Our target is a YokE-like PH domain-containing protein from Archaea, possibly one domain of a longer chain. The site is a stretch of beta strands and neighboring loops, where lysines and aspartates mix with exposed hydrophobic side chains.

The target sequence: MVEKEIMLACVPKAWYKLDEWFLFFTNKRAIAVKFMAWKSAMGGVVGLVGMHSDEQERKRIMTIQDPNYLLPKKGTFTIDYDGANEIFFKKALMGAKIIFTCSDGNKFTFAIDDKNYFNQAMAAVGPVLGSKLVTKK

We start from this helical minibinder of 92 residues: SKLERKIEEILRRIDEALDRLDRLLKEAKKNPSEALEKAIDTAEFTLKRLLDEYYEAAKELNKEKYGTAQVSDEEEDIAEAIAYRFRKIKRQ

Structure prediction before any mutation:
């Protein structure tokens, strides 16, 4: 039986290494989308409107509800929940972190500046992640 | 160890690259130019390369010491502090 993939949450301005990402959470996986790669795919239109359009474009990206629209984009990767041992929603003094520890040994750490989106995502994905969601260590 | 000294050197170069980027961005605000834009791009590329080198060196050290190619929590905290400095510099 094929279960339809639906979008549960989106966390903007998630920082992985030196890049800004969007973290989308579906009922099956997290989808990381690099903001600069998205902007390059848009044809690189930059100018006076570009300074305001970055914030507007972030808002627009956050409204995307179809995971399939995201997946072909350059600079996009996924973390299937089946392949993750732990997803740690960690509150820290320097801001919140979402840390994926994967069964293949990979670890992805996203620094989250906005606690509201962090909390909303944690609440939205909790039922799907079950025991994989960790908030204390 | 040789890897520990390599990591220390990478971190010193990262610190220098962050300082250079900060100076370039401040100057570009005062006197914008194509040359400064190119220098900023080069400095950002250098910084990204150095951070990748840090991760690879940290993995190799941990492989030698603990038999695992995973980056420790402390090493991740260092990388995140570097990323935080970078964000502050870019937002000035």
């Amino acid at each position: 039986m094929v279960e339809k993939e639906i979008m549960l949450a989106c966390v903007p301005k998630a920082w992985y290494k030196l890049d800004e990402w969007f973290l989308f959470f579906t009922n099956k996986r997290a989808i990381a989308v690099k903001f600069m790669a998205w902007k390059s795919a848009m044809g690189g239109v930059v100018g006076l409107v570009g300074m305001h359009s970055d914030e507007q474009e972030r808002k627009r990206i956050m409204t995307i509800q179809d995971p399939n629209y995201l997946l072909p984009k350059k600079g996009t990767f996924t973390i299937d929940y089946d392949g993750a041992n732990e997803i740690f929603f960690k509150k820290a003094l320097m801001g919140a972190k979402i840390i994926f520890t994967c069964s293949d040994g990979n670890k992805f750490t996203f620094a989250i500046d906005d606690k509201n989106y962090f909390n909303q995502a944690m609440a939205a994905v909790g039922p799907v992640l079950g025991s994989k969601l960790v908030t204390k260590k | 160890s040789k890897l520990e000294r390599k990591i220390e050197e990478i971190l010193r170069r990262i610190d220098e690259a962050l300082d250079r980027l900060d100076r370039l961005l401040k100057e570009a605000k005062k006197n914008p130019s194509e040359a400064l834009e190119k220098a900023i791009d080069t400095a950002e590329f250098t910084l990204k390369r150095l951070l990748d080198e840090y991760y690879e060196a940290a993995k190799e050290l941990n492989k030698e010491k603990y038999g695992t190619a995973q980056v420790s929590d402390e090493e991740e905290d260092i990388a995140e502090a570097i990323a935080y400095r970078f964000r502050k510099i870019k937002r000035q």

The binder's second helix meets the target's loop at K17, L18 and D19, while its third reaches the target's W15, K97, K107 and D113. Every structure here, and every gain or loss, is computed rather than measured. Substitutions are always in the binder, and each mutant is compared with the parent, the best design so far.

## Mutant 1

L51K, D77N and A83L together are expected to reduce affinity. In the parent, L51 rests against the target's K17 and L18, D77 pairs with the target's K97, and A83 just grazes the loop. The mutant has no reliable pose, but placing one lysine beside another while neutralizing a salt bridge could be costly. We keep the parent.

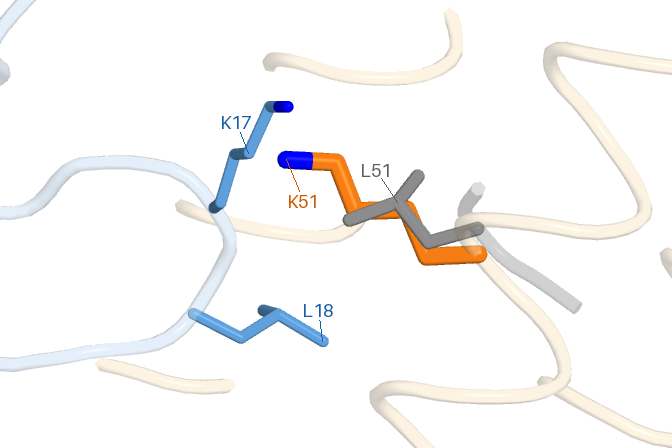
L51K beside the target's K17 and L18, with the old side chain gray, the new one orange and target residues blue. Each close-up shows one of several predicted models, with close polar atoms joined by dashes; the text follows the consensus of the predictions, so the two can differ.

## Mutant 2

Combining K48E, A83I and F86Y gives a poorer predicted binder, with no dependable pose. K48 lies against the target's L18 and pairs with its D19, which a glutamate might repel. The other substitutions add bulk near that same leucine, so the cause is uncertain.

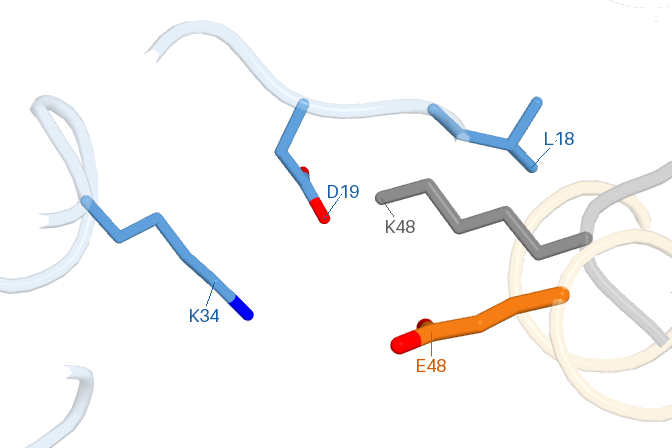
K48E with the target's L18, D19 and K34.

## Mutant 3

L51Q with R91V is expected to reduce affinity. The first makes a hydrophobic contact with the target's K17 and L18 polar, and the second removes the charge that pairs with its D113. Either could explain why the model cannot place the binder confidently.

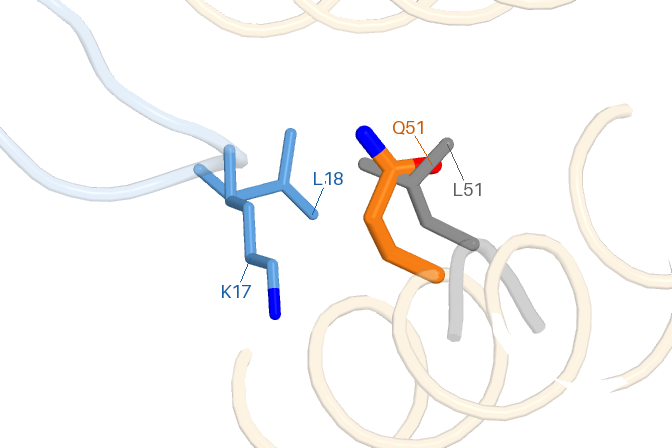
L51Q next to the target's K17 and L18.

## Mutant 4

Y55T, Q70T and R87W make a poorer predicted binder. Q70 only brushes the target's G105, but Y55 lies against its K17 and R87 against its W15. No clear pose emerges. Threonine may be too short to replace the tyrosine ring, and tryptophan lacks arginine's charge and flexibility.

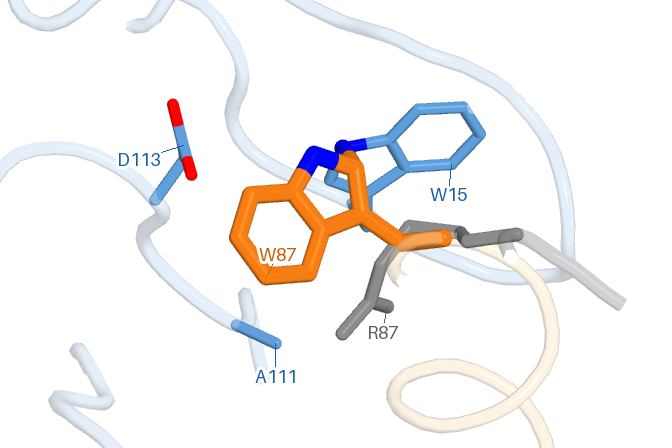
R87W among the target's W15, A111 and D113.

## Mutant 5

The pair Y55L and R87A is also expected to reduce affinity, leaving the pose unresolved. Both side chains shrink, which plausibly uncovers the target's K17 and W15. An arginine can lie flat against a tryptophan ring, and alanine has no such reach.

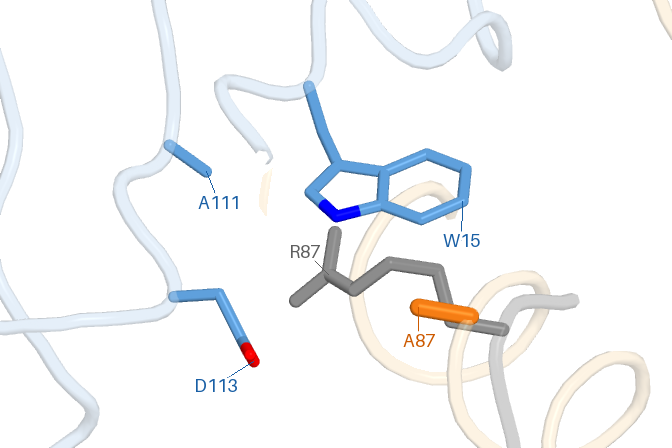
R87A near the target's W15, A111 and D113.

## Mutant 6

With K48N and F86T, we get a poorer predicted binder. Both original residues touch the target's L18, and K48 also pairs with its D19. There is no trustworthy pose to inspect, but trading phenylalanine for a small polar residue may leave the leucine poorly covered.

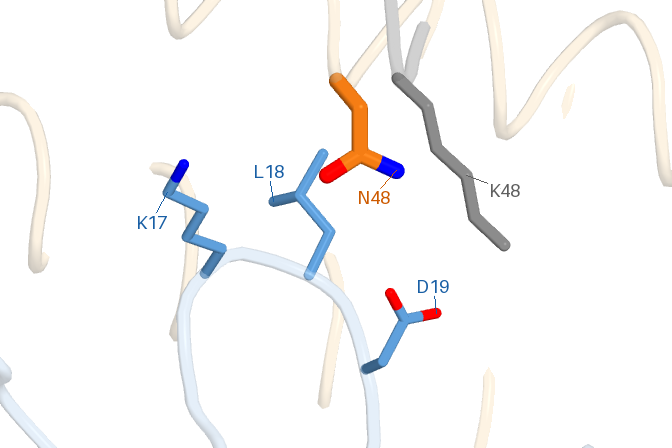
K48N facing the target's K17, L18 and D19.

## Mutant 7

D52E, A83Y and R87I are expected to reduce affinity, and the binder finds no settled position. Glutamate lengthens the partner of the target's K17, tyrosine may crowd that loop, and isoleucine replaces the arginine on the target's W15. We cannot separate their effects.

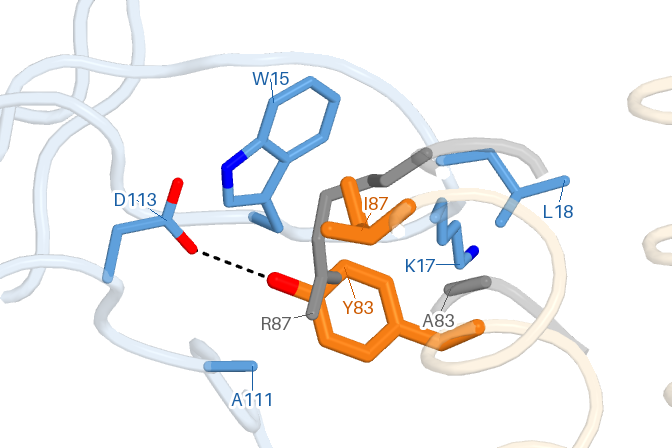
A83Y and R87I with the target's W15, K17, L18, A111 and D113.

## Mutant 8

K48Y plus D52Y yields a poorer predicted binder, again without a credible pose. Tyrosines replace the charged partners of the target's D19 and K17, and the rings may suit this charged loop badly. Our parent is still the starting design.

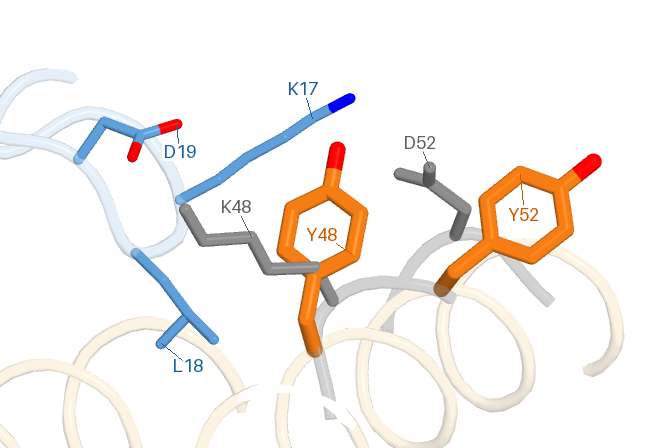
K48Y and D52Y at the target's K17, L18 and D19.

## Mutant 9

E76D with E80L is expected to enhance affinity. E76 hardly reaches the target's T109, whereas the shorter D76 rests against it, hydrogen bonds to it and forms a salt bridge with the target's K107. L80 gives up the glutamate's salt bridge to the target's K97, but still lies against that lysine and adds contact with A111. The binder's V71 also gains a backbone hydrogen bond to the target's K107.

Remember that much of a lysine is hydrocarbon, so a leucine can be a good partner for it. The pair probably fits these strands more closely, and this mutant becomes the parent.

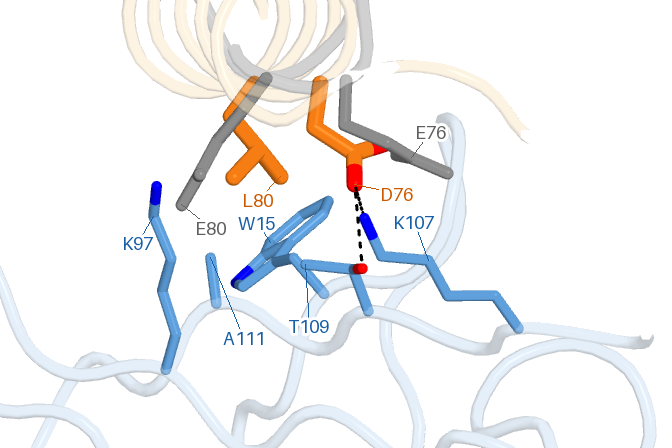
E80L and E76D against the target's W15, K97, K107, T109 and A111.

## Mutant 10

L80M, F86W and R91K produce a poorer predicted binder. Methionine keeps the contact with the target's A111 but loses K97, while tryptophan still touches the target's L18. R91, which in this parent sits near the like-charged R58 of the target, becomes a lysine with no lasting contact. The lost packing at position 80 is one possible cause.

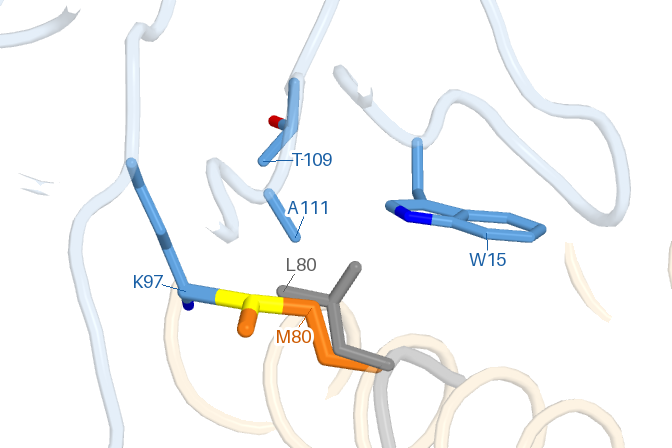
L80M with the target's W15, K97, T109 and A111.

## Mutant 11

K48E with D76S is expected to reduce affinity sharply, and the pose becomes unreliable. Serine cannot make the aspartate's salt bridge to the target's K107 and may not reach its T109. The glutamate again puts a negative charge by the target's D19, so both substitutions are suspects.

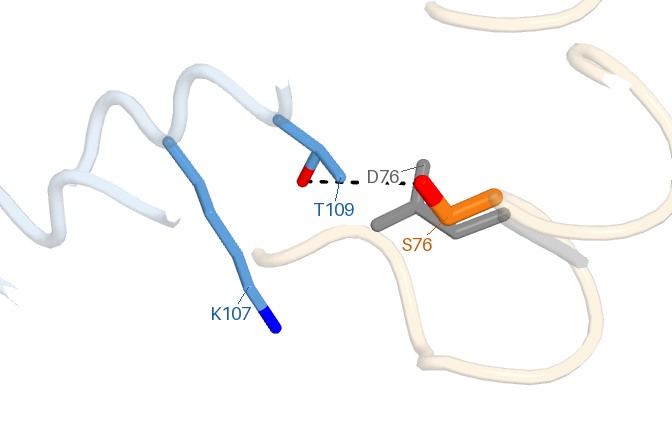
D76S beside the target's K107 and T109.

## Mutant 12

L3T, E44V and V71I give a better predicted binder. Positions 3 and 44 make no lasting target contact before or after. At 71, side-chain packing on the target's K107 replaces a backbone hydrogen bond to it.

The neighbors adjust too. The binder's K59 gains a hydrogen bond to the target's N106, L80 shifts from the target's A111 to T109, and D76 loses its salt bridge. The larger isoleucine may help, though it is not tested alone. We carry all three forward.

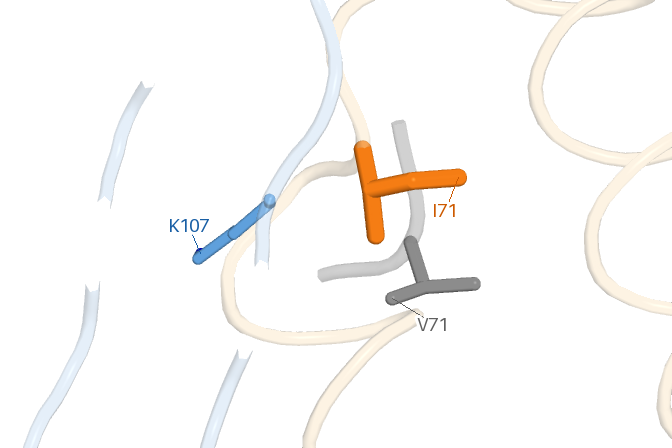
V71I alongside the target's K107.

## Mutant 13

I14L and Q70F are expected to enhance affinity, and both join the parent. Position 14 stays off the interface, and F70, like the glutamine, only skims the target's G105, so direct contacts do not explain the gain. Elsewhere, I71 recovers the backbone hydrogen bond to the target's K107, while L47 and D76 lose packing on the target's L18 and T109, respectively.

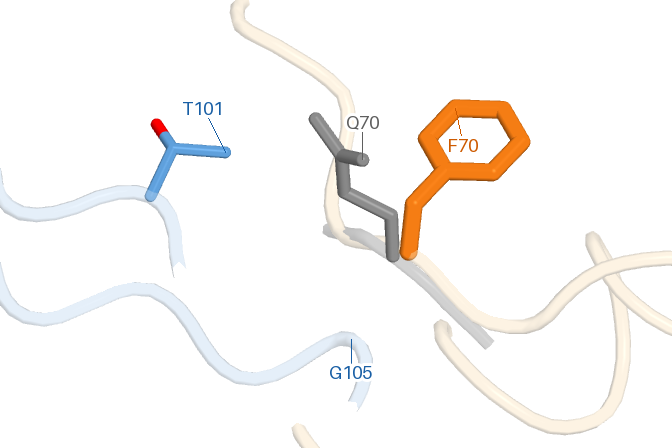
Q70F near the target's T101 and G105.

## Mutant 14

E56Y with K59F is a far poorer predicted binder. Position 56 makes no stable contact either way. F59 lies against the target's G105 and N106 but cannot keep the lysine's hydrogen bond to N106. I71 loses both its packing and its hydrogen bond with the target's K107, although R91 regains its salt bridge to the target's D113. The ring may be disturbing the neighboring binder loop.

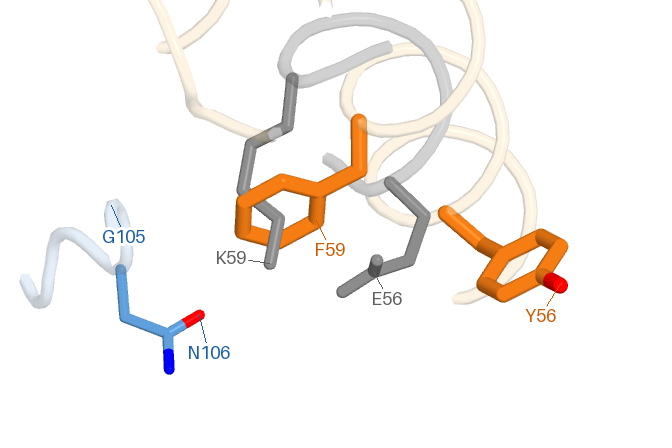
K59F and E56Y by the target's G105 and N106.

## Mutant 15

K38R, K48S and F86Y are expected to enhance affinity. Position 38 remains out of contact, and Y86 rests on the target's L18 as phenylalanine did. S48 scarcely touches that leucine and gives up the salt bridge to the target's D19. These contacts do not explain the gain, but they suggest the bridge is dispensable here. F86Y also appeared in mutant 2, so its companions and background matter. This is our new parent.

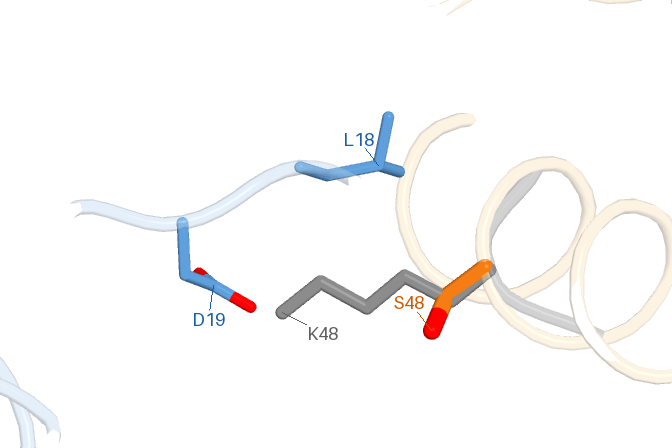
K48S opposite the target's L18 and D19.

## Mutant 16

L51V and R87E are expected to reduce affinity greatly, leaving no convincing pose. Valine shortens the side chain that touches the target's K17 and L18. R87 now both lies on the target's W15 and pairs with its D113, so a glutamate could turn attraction into repulsion.

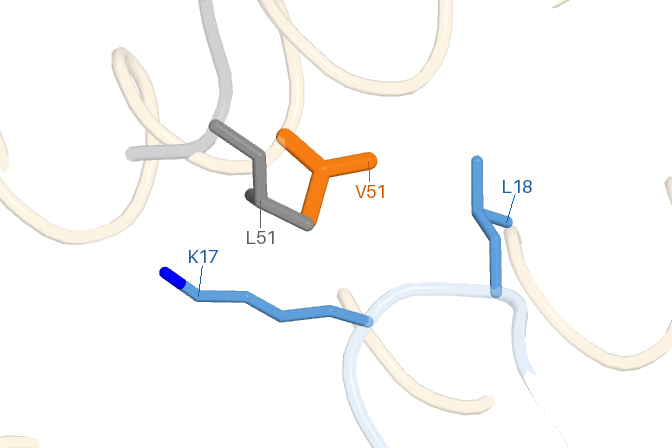
L51V at the target's K17 and L18.

## Mutant 17

D76E with Y86L makes a much poorer predicted binder, whose placement is uncertain. Restoring the longer glutamate may spoil the aspartate's fit against the target's K107 and its hydrogen bond to T109. Leucine, meanwhile, removes the ring from the target's L18.

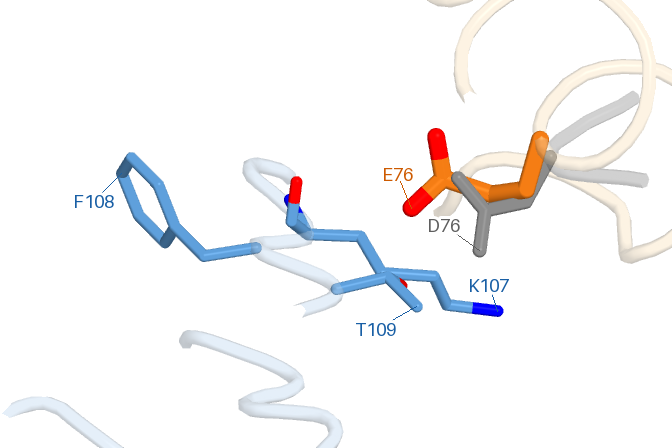
D76E, laid onto the parent's pose, with the target's K107, F108 and T109.

## Mutant 18

E56K, I71V and Y86L are expected to reduce affinity markedly, with no firm pose. E56 has no regular target partner, but valine trims the side chain resting on the target's K107. Y86L recurs from the previous mutant, which casts suspicion on the lost ring without isolating it.

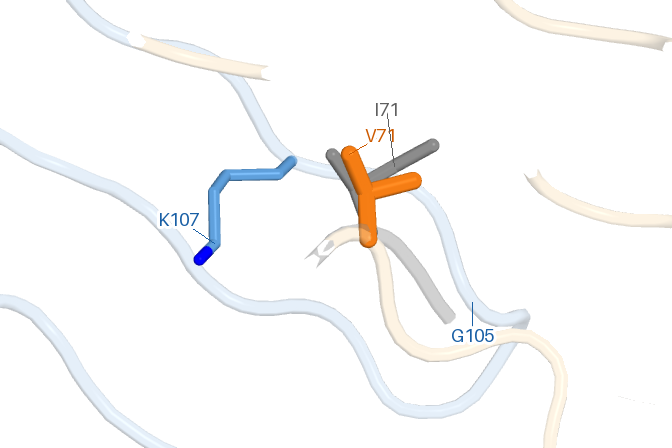
I71V, overlaid on the parent's pose, near the target's G105 and K107.

## Mutant 19

Y55F, F70P and Y86I give a far poorer predicted binder that cannot be placed reliably. Phenylalanine removes the hydroxyl from the ring on the target's K17, and isoleucine removes the ring on its L18. F70 makes little contact, but proline could distort the backbone beside I71. The parent stands.

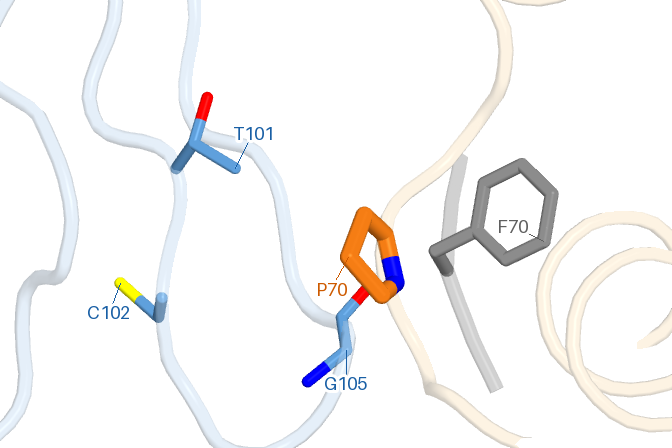
F70P, superimposed on the parent's pose, with the target's T101, C102 and G105.

## The resulting design

The best design is mutant 15, a far better predicted binder than the start, with a confidently modelled interface. It carries L3T, I14L, K38R, E44V, K48S, Q70F, V71I, E76D, E80L and F86Y.

Its sequence: SKTERKIEEILRRLDEALDRLDRLLKEAKKNPSEALERAIDTAVFTLSRLLDEYYEAAKELNKEKYGTAFISDEEDDIALAIAYRYRKIKRQ

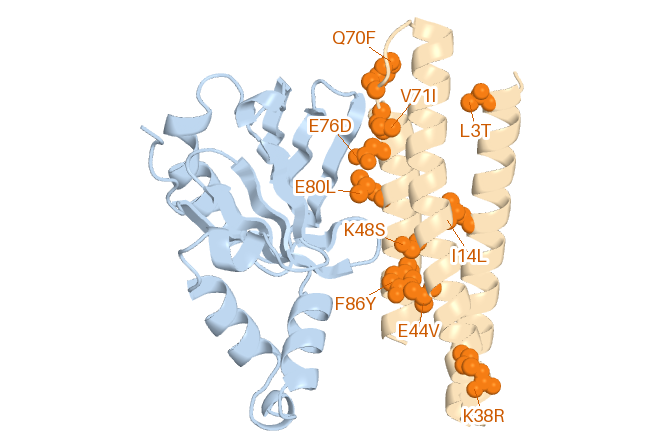
The final complex, with the target pale blue, the binder pale orange and side chains that differ from the start as orange spheres.

So what does this target want? Substitutions always came in groups, so our preferences for individual positions are inferences.

Around the target's K17 and L18, the predictions favor hydrophobic cover from the binder's L51, Y55 and a tyrosine or phenylalanine at 86, with D52 answering the lysine's charge. Position 48 can be a small serine. The binder's R87 serves twice, lying on the target's W15 and pairing with its D113.

Along the strands, they favor leucine at 80 against the target's K97 and T109, and a short aspartate at 76 to hydrogen bond with that threonine. The binder's I71 and D73 hold the target's K107 through packing, a backbone hydrogen bond and a salt bridge, while K59 hydrogen bonds to the target's N106.

The predictions argue against polar or smaller residues at 51, non-aromatic ones at 86, added bulk at 83, acid at 48, a ring at 59, and replacing D52, Y55 or R87. They also caution against keeping every salt bridge on principle, since those from binder positions 48 and 80 were both given up as predicted affinity rose.